# Nanobody substitutions against a toxin-antitoxin translational repressor

Our target is a bacterial protein, the cytotoxic translational repressor of a toxin-antitoxin stability system.

Target sequence: MTWVVYLPKRLVKEISKLPQEIQHHLESLIDDLEVAGPTRGDWPNYSKLSNGHHHCHLSYSHVAVWFVTDKKIKLIEVTYVGSRKDTPY

Starting nanobody, numbered sequentially like the target: QVQLVESGGGLVQAGGSLRLSCAASGRTSDINLMGWFRQAPGKERESVAAIYLLLPITHYADSVKGRFTISRDNSKNTVYLQMNSLKPEDTAVYYCAAAKEIARGLVEFVDYWGQGTQVTVSS

Co-folded model of the target and the binder:
Amino acid sequence: MTWVVYLPKRLVKEISKLPQEIQHHLESLIDDLEVAGPTRGDWPNYSKLSNGHHHCHLSYSHVAVWFVTDKKIKLIEVTYVGSRKDTPY
Amino acid sequence: QVQLVESGGGLVQAGGSLRLSCAASGRTSDINLMGWFRQAPGKERESVAAIYLLLPITHYADSVKGRFTISRDNSKNTVYLQMNSLKPEDTAVYYCAAAKEIARGLVEFVDYWGQGTQVTVSS
């Protein structure tokens, strides 16, 4: 049973402006989330934050953040992809 | 609204290849995601592959990874499914699907469906 990863349209537009390397790393992360779920200790600097969001590094300069929005249907929403210094978490 | 038209289905021997196309027309500016589902006789419709229209981010069912490739033509609102190394278990009606804002993989999140194109893989 695989997880469903949702990438909101507002983020898709922002992500399209990022370096292609970051976009490809994000694709790899989404693949891993779908197969094995929201806990990604196999990714650099992974942690689960106190607010329930999960976070890891896509590169030295960029991070991804996601949240389990519905455990019943195994739904994960990506909530941020962007610069480390601008992360809202 | 949005119309999805599939093409490229047919009969092929196991190990062969087919390329499906899906053209979207109408009010397509709201579409975030396009992809393919398939339904074999007596089975539930299942996700095959999906692609975001603005990103090179794709998703594949485990059963097709390494064999199928989804791609897009940004200028035409068209997606393609290249199906290689076909197996008899790939036999199904293939449906083009489009979604406005929600993740691929779940039927209830699809906003628009095509009419389907039959793919038959003989042994």
């Amino acid at each position: 049973m695989t997880w469903v990863v949702y990438l909101p349209k507002r983020l898709v537009k922002e992500i399209s402006k990022l370096p292609q390397e970051i976009q490809h790393h994000l694709e790899s992360l989404i693949d891993d989330l779908e197969v094995a779920g929201p806990t990604r200790g196999d990714w650099p600097n992974y942690s689960k934050l106190s607010n329930g969001h999960h976070h890891c590094h896509l590169s030295y300069s960029h991070v991804a953040v996601w949240f389990v929005t519905d455990k019943k249907i195994k739904l994960i929403e990506v909530t941020y992809v962007g610069s480390r210094k601008d992360t809202p978490y | 609204q949005v119309q999805l038209v599939e093409s490229g289905g047919g009969l092929v021997q196991a190990g062969g290849s087919l390329r499906l196309s899906c053209a979207a027309s109408g009010r397509t500016s709201d579409i975030n995601l396009m992809g393919w589902f398939r339904q074999a006789p007596g089975k539930e419709r299942e996700s095959v592959a999906a692609i975001y229209l603005l990103l090179p981010i794709t998703h594949y069912a485990d059963s097709v990874k390494g064999r199928f490739t989804i791609s897009r033509d940004n200028s035409k609102n068209t997606v393609y499914l290249q199906m290689n190394s076909l197996k008899p278990e790939d036999t199904a009606v293939y449906y083009c699907a489009a979604a406005k804002e929600i993740a691929r993989g779940l039927v209830e999140f699809v906003d628009y469906w095509g009419q389907g194109t039959q793919v038959t893989v003989s042994s």

Every structure and binding effect here is inferred by computation, not observed in an experiment.

## Step 1: Y52M

We score Y52M, in the binder's CDR2, and the predicted verdict is strongly detrimental. Tyrosine here hydrogen-bonds to the backbone of target L7 and rests against L7 and V12. Methionine offers neither the ring nor the hydroxyl, and the variant finds no reliable binding position. The starting design remains our template, the best so far.

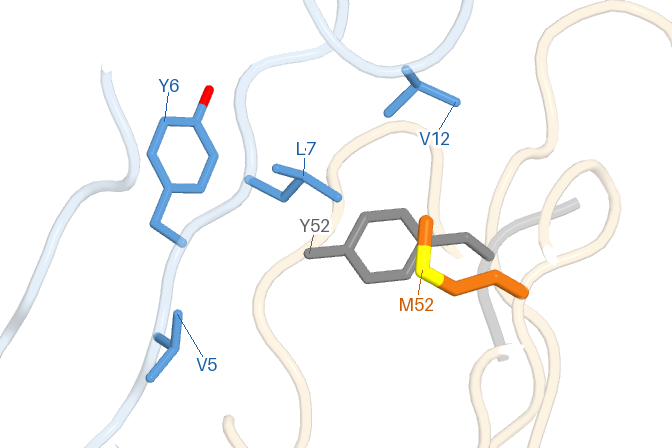
Y52M beside target V5, Y6, L7 and V12, with the old side chain in gray, the new in orange and the target's residues in blue. Each close-up shows one of several predicted models, with close polar atoms joined by dashes; some don't hold up in repeat predictions, and the text doesn't count them.

## Step 2: A103T

A103T, in CDR3, is predicted to render the binder far less potent at binding the target. Alanine's methyl group lies against Y6 on a target strand. With threonine, the complex cannot be modelled with confidence, perhaps because there is no room for a branched side chain. We keep alanine.

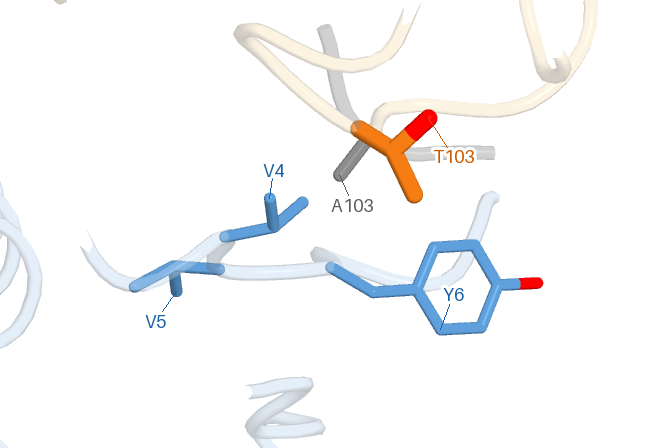
A103T with target V4, V5 and Y6.

## Step 3: R104H

In silico, R104H improves affinity over the template. This CDR3 arginine forms a salt bridge with target E34. Histidine hydrogen-bonds to E34 instead, and also to the backbone of target V5. Meanwhile, binder P56 leaves target Q23 and H24, and binder H59 leaves I30. The compact ring's hold on the strand may outweigh those losses. This is our new template.

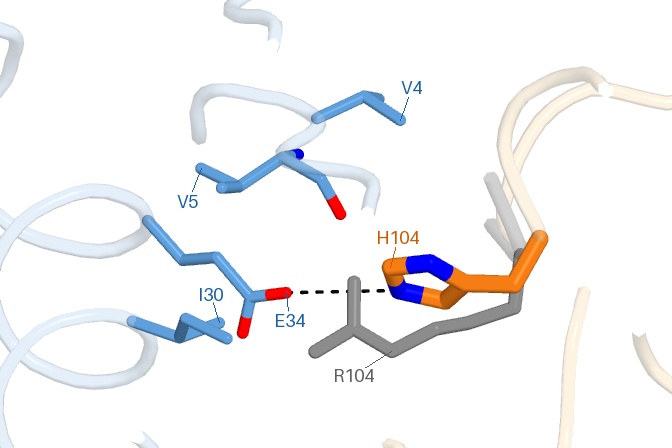
R104H with target V4, V5, I30 and E34.

## Step 4: Y52W

Incorporating Y52W is expected to reduce affinity sharply. Tryptophan is aromatic and can donate a hydrogen bond, yet it yields no dependable pose. Its larger ring system probably cannot reproduce tyrosine's fit against target L7 and V12 while reaching the L7 backbone. Tyrosine stays.

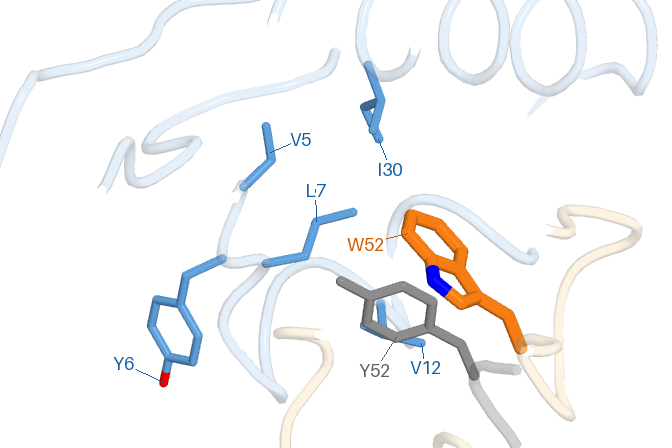
Y52W among target V5, Y6, L7, V12 and I30.

## Step 5: I31Y

For I31Y, in CDR1, predicted affinity goes down. Isoleucine only grazes target K9, and tyrosine makes no lasting contact at all.

Look at the rest of the binder, though. P56 regains target Q23 and H24, and E101 gains a hydrogen bond to Y6. But D30 loses its backbone hydrogen bond to K9, and both N32 and Y52 lose theirs to the L7 backbone. The bulky ring may be displacing its neighbours, so we leave the template alone.

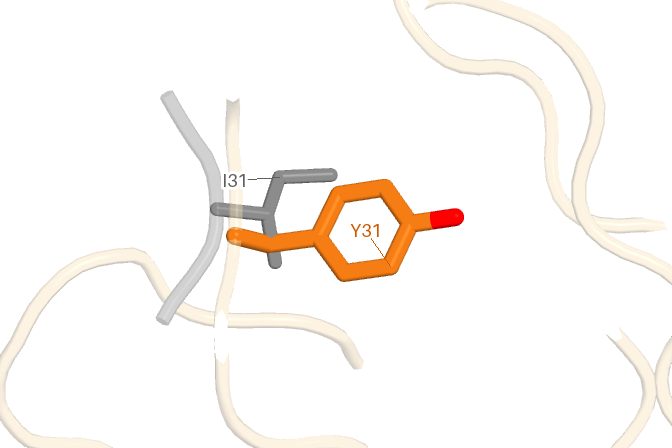
I31Y, with no target residue near enough to be drawn.

## Step 6: A103G

Next we score A103G, and the prediction comes back beneficial. Alanine touches target Y6, whereas glycine has no persistent contact with the target, so contacts alone do not explain the gain. Together with the threonine result, it suggests that CDR3 needs space or backbone freedom here. We carry G103 forward alongside H104.

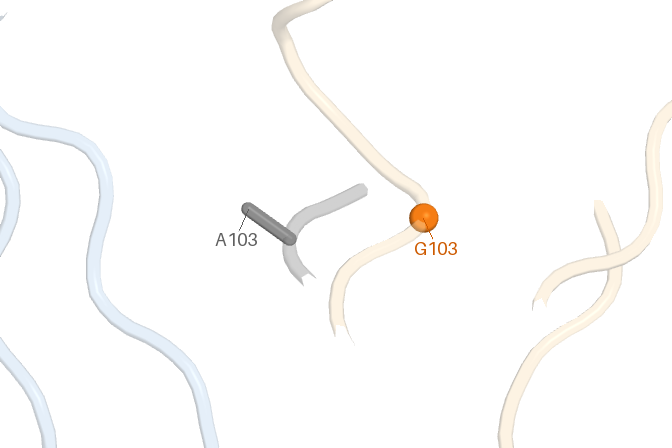
A103G, with the old binder overlaid on the new pose and no target residue within drawing range.

## Step 7: I102V

I102V makes the modelled binder less potent at binding. In CDR3, isoleucine spans the target strand residues Y6 and L75. Valine, one carbon smaller, keeps Y6 but loses L75. That extra hydrophobic reach appears to matter, and we retain isoleucine.

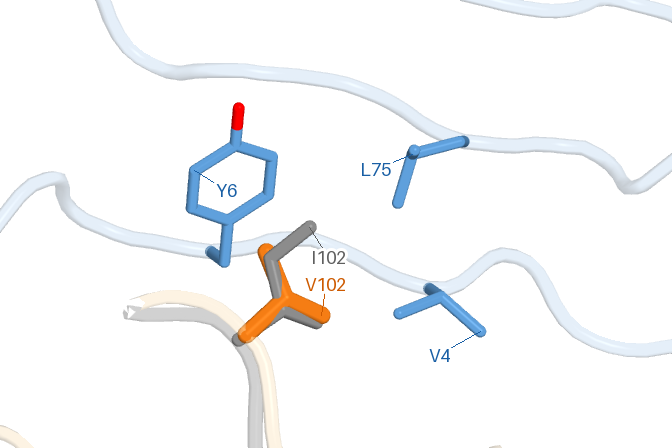
I102V with target V4, Y6 and L75.

## Step 8: G105R

With G105R, computed affinity falls far below the template's. This CDR3 glycine has no regular partner on the target. Arginine forms a salt bridge with target E34, and binder L54 picks up K13, but binder I102 loses L75.

So a new charge pair is no guarantee of progress. Replacing glycine may distort the loop and pull I102 out of place. We keep G105.

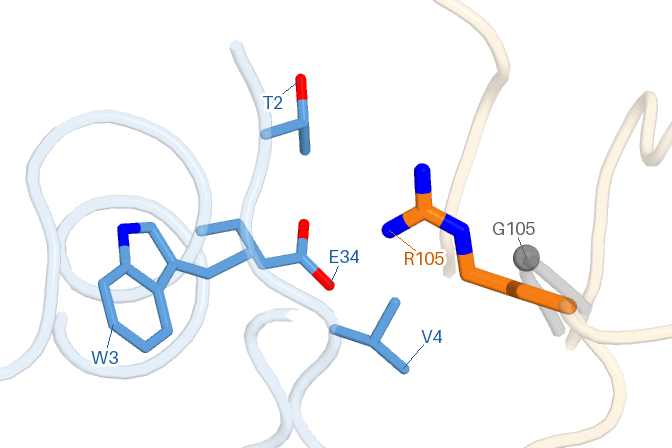
G105R with target T2, W3, V4 and E34.

## Step 9: N32E

Introducing N32E in CDR1 is predicted to cut affinity severely. Asparagine hydrogen-bonds to the backbone of target L7 and leans on K9. You might expect glutamate to pair with that lysine, but no trustworthy pose emerges. Glutamate is longer and lacks the amide's hydrogen-bond donor, so it probably cannot maintain the link to L7. Asparagine stays.

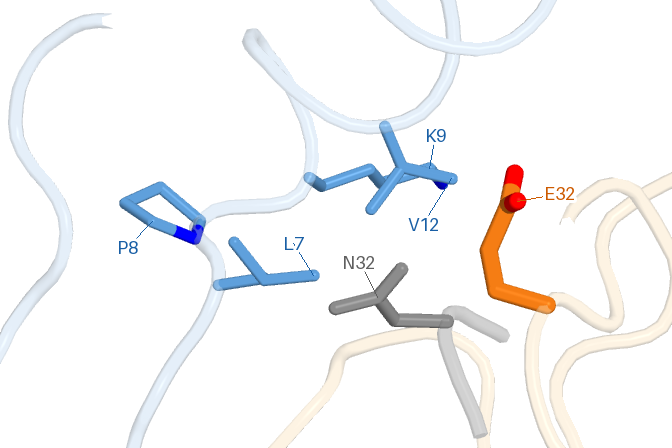
N32E with target L7, P8, K9 and V12.

## Step 10: I57F

The forecast for I57F is a steep drop in affinity. This CDR2 isoleucine nestles against the target helix residues L26, E27 and I30. Phenylalanine keeps L26 and E27 but trades I30 for Q23.

Elsewhere, the binder's T58 backbone bonds to target E27, E101 meets Y6, and I102 pairs backbone to backbone with L7. Against that, binder S29 loses its hydrogen bond to K9, and N32 and Y52 lose theirs to L7. The larger ring seems to shift how the whole nanobody sits. The template is unchanged.

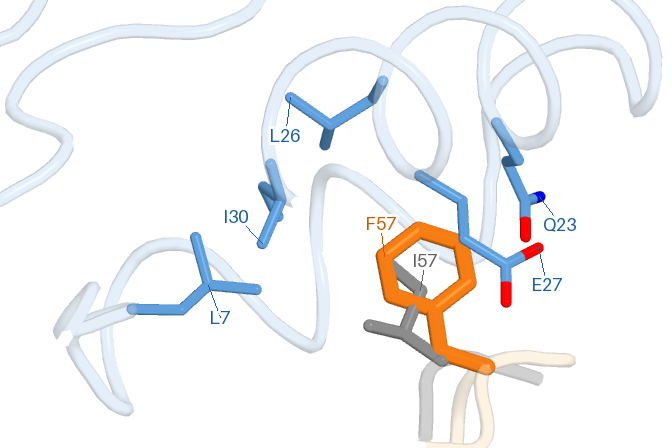
I57F among target L7, Q23, L26, E27 and I30.

## Step 11: Y52F

Scoring Y52F gives a strongly detrimental prediction. The ring that meets target L7 and V12 is preserved, and only the hydroxyl goes, yet the binding position becomes uncertain. This points to the hydroxyl's bond with the L7 backbone as a key anchor. We keep tyrosine.

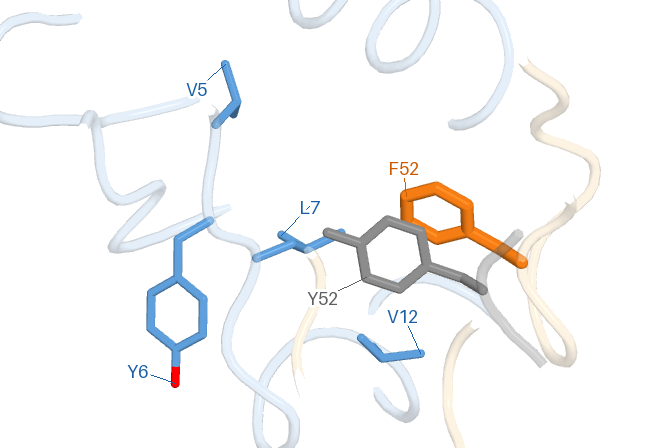
Y52F with target V5, Y6, L7 and V12.

## Step 12: Y52N

Y52N leaves the binder a far weaker partner in the prediction, again without a settled pose. Asparagine can hydrogen-bond, but it is probably too short to reach target L7 and too polar to replace the ring against V12. Taken together, the variants suggest that this position needs both the ring and its hydroxyl, so Y52 remains.

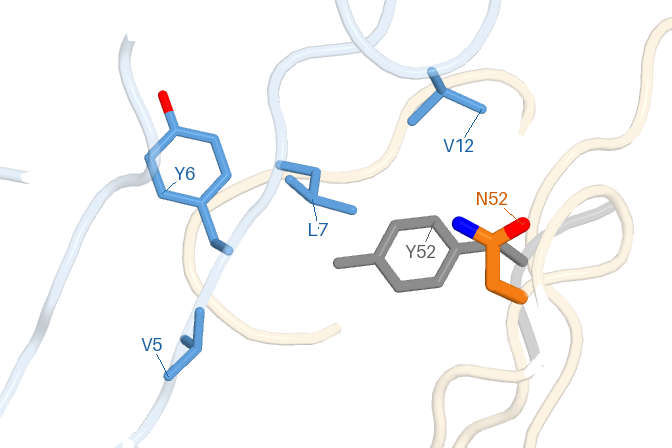
Y52N with target V5, Y6, L7 and V12.

## Step 13: I57M

In silico, the affinity of I57M declines steeply from the template's. Methionine is hydrophobic and similar in size to isoleucine, but no convincing complex results. A flexible, unbranched chain may be a poor substitute for isoleucine's compact fit against target L26, E27 and I30. We do not take it forward.

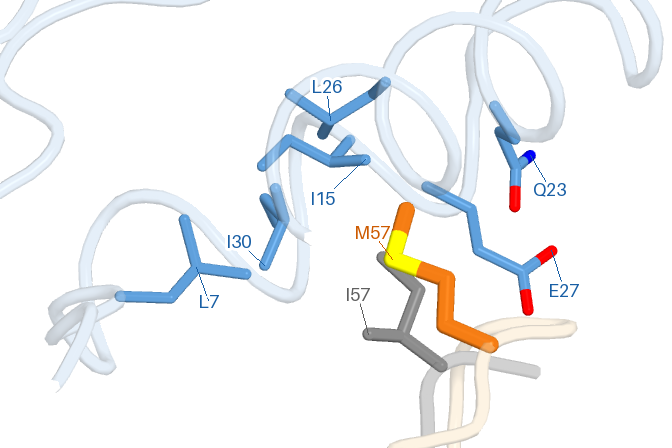
I57M among target L7, I15, Q23, L26, E27 and I30.

## Step 14: I57N

Incorporating I57N should, by prediction, greatly reduce affinity. It puts a polar amide where isoleucine covers target L26 and I30, and the model cannot place the binder with any assurance. With phenylalanine and methionine faring badly too, this site seems to select for shape as well as hydrophobicity. I57 stays.

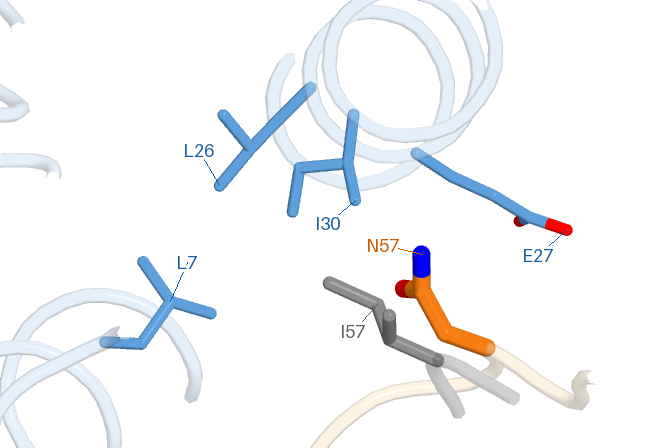
I57N with target L7, L26, E27 and I30.

## Step 15: L55I

For L55I, in CDR2, predicted affinity goes up. Leucine and isoleucine both sit against the target helix residues V12, I15 and S16, so the partner list does not explain the difference. Nearby, the backbone of binder T58 recovers a hydrogen bond to target E27. Moving the branch closer to the backbone may help seat the loop. I55 joins G103 and H104 in the template.

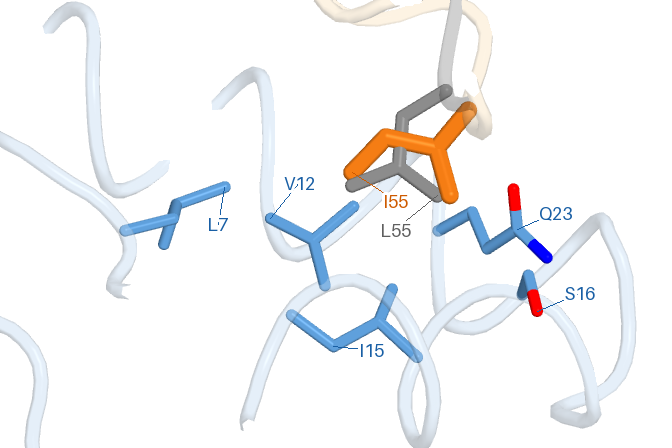
L55I among target L7, V12, I15, S16 and Q23.

## Step 16: L54Y

We score L54Y, also in CDR2, and the computed verdict is detrimental. Leucine lies against target V12 and K13. Tyrosine loses K13 and merely brushes V12 and S16. The larger, flatter side chain apparently fits this helical surface less snugly, and we keep leucine.

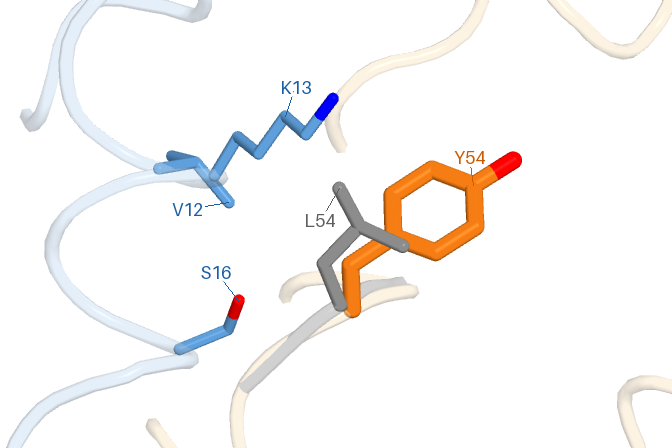
L54Y with target V12, K13 and S16.

## Step 17: I102Q

I102Q is expected to make the binder less potent at binding. Like valine, glutamine holds on to target Y6 but gives up L75. Other CDR3 contacts go as well: E101 and H104 lose their hydrogen bonds to the target backbone at K9 and V5, and F109 leaves I73. Isoleucine's hydrophobic fit may help position the whole loop, and it stays.

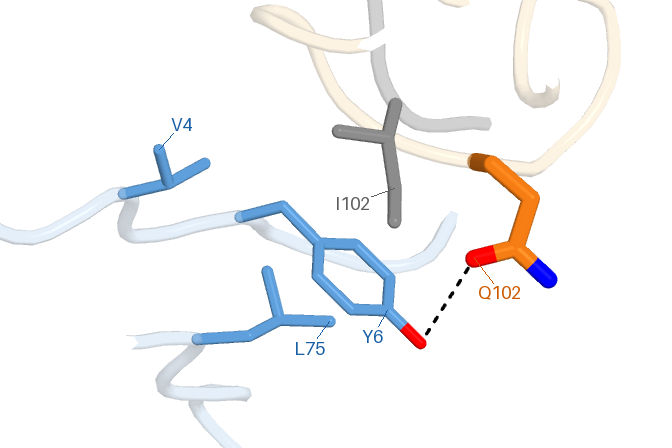
I102Q with target V4, Y6 and L75.

## Step 18: E101Y

With E101Y, modelled affinity drops far beneath the template's. This CDR3 glutamate hydrogen-bonds to the backbone of target K9. Tyrosine replaces the carboxylate with a bulky, neutral ring, and no credible pose is found. The lost bond, the lost charge or crowding could each be responsible. We keep E101.

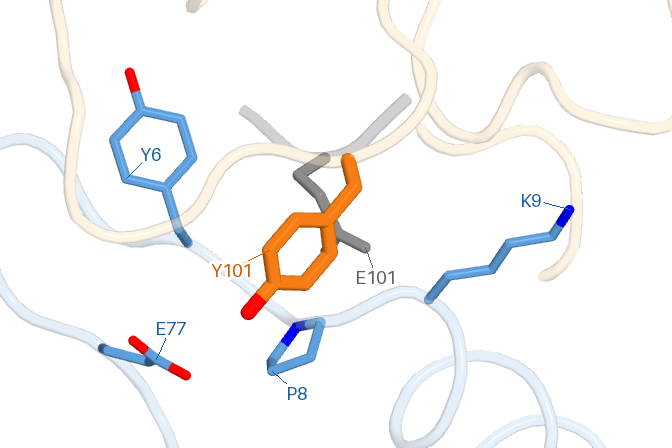
E101Y with target Y6, P8, K9 and E77.

## What this target asks of a binder

The best design overall is L55I/A103G/R104H, with a confidently modelled interface and far better predicted binding than the starting nanobody.

Final sequence: QVQLVESGGGLVQAGGSLRLSCAASGRTSDINLMGWFRQAPGKERESVAAIYLLIPITHYADSVKGRFTISRDNSKNTVYLQMNSLKPEDTAVYYCAAAKEIGHGLVEFVDYWGQGTQVTVSS

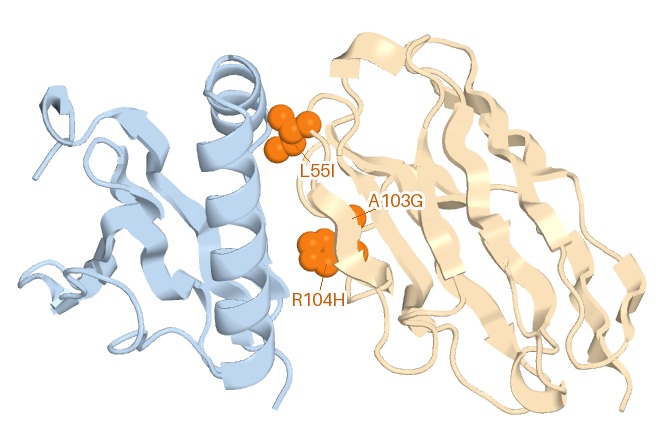
The final complex, with the target in pale blue, the binder in pale orange and the side chains that differ from the start as orange spheres.

First, the predictions favor precise hydrogen bonds to the target's backbone. On the binder, that means tyrosine at 52 and asparagine at 32 for target L7, glutamate at 101 for K9, and histidine at 104 for V5. In the final model, H104 also rests on target V4, while the hydrogen bond to E34 comes from binder H59.

Second, they favor branched aliphatic side chains of just the right shape. Binder L54 and I55 share target V12, I57 covers L26, E27 and I30, and I102 spans Y6 and L75. Binder F109 adds contact with target I73 and L75, and T58 hydrogen-bonds to E27, though neither position was varied. In CDR3, glycine is preferred at 103 and 105, probably for space or flexibility.

Finally, the predictions argue against larger aromatic rings at binder positions 31, 54, 57 and 101, against polar replacements at 57 and 102, and against giving up the Y52 hydroxyl. They also discourage adding a charge simply because an opposite one is nearby, especially where it may disturb the binder's hold on target L7 or L75.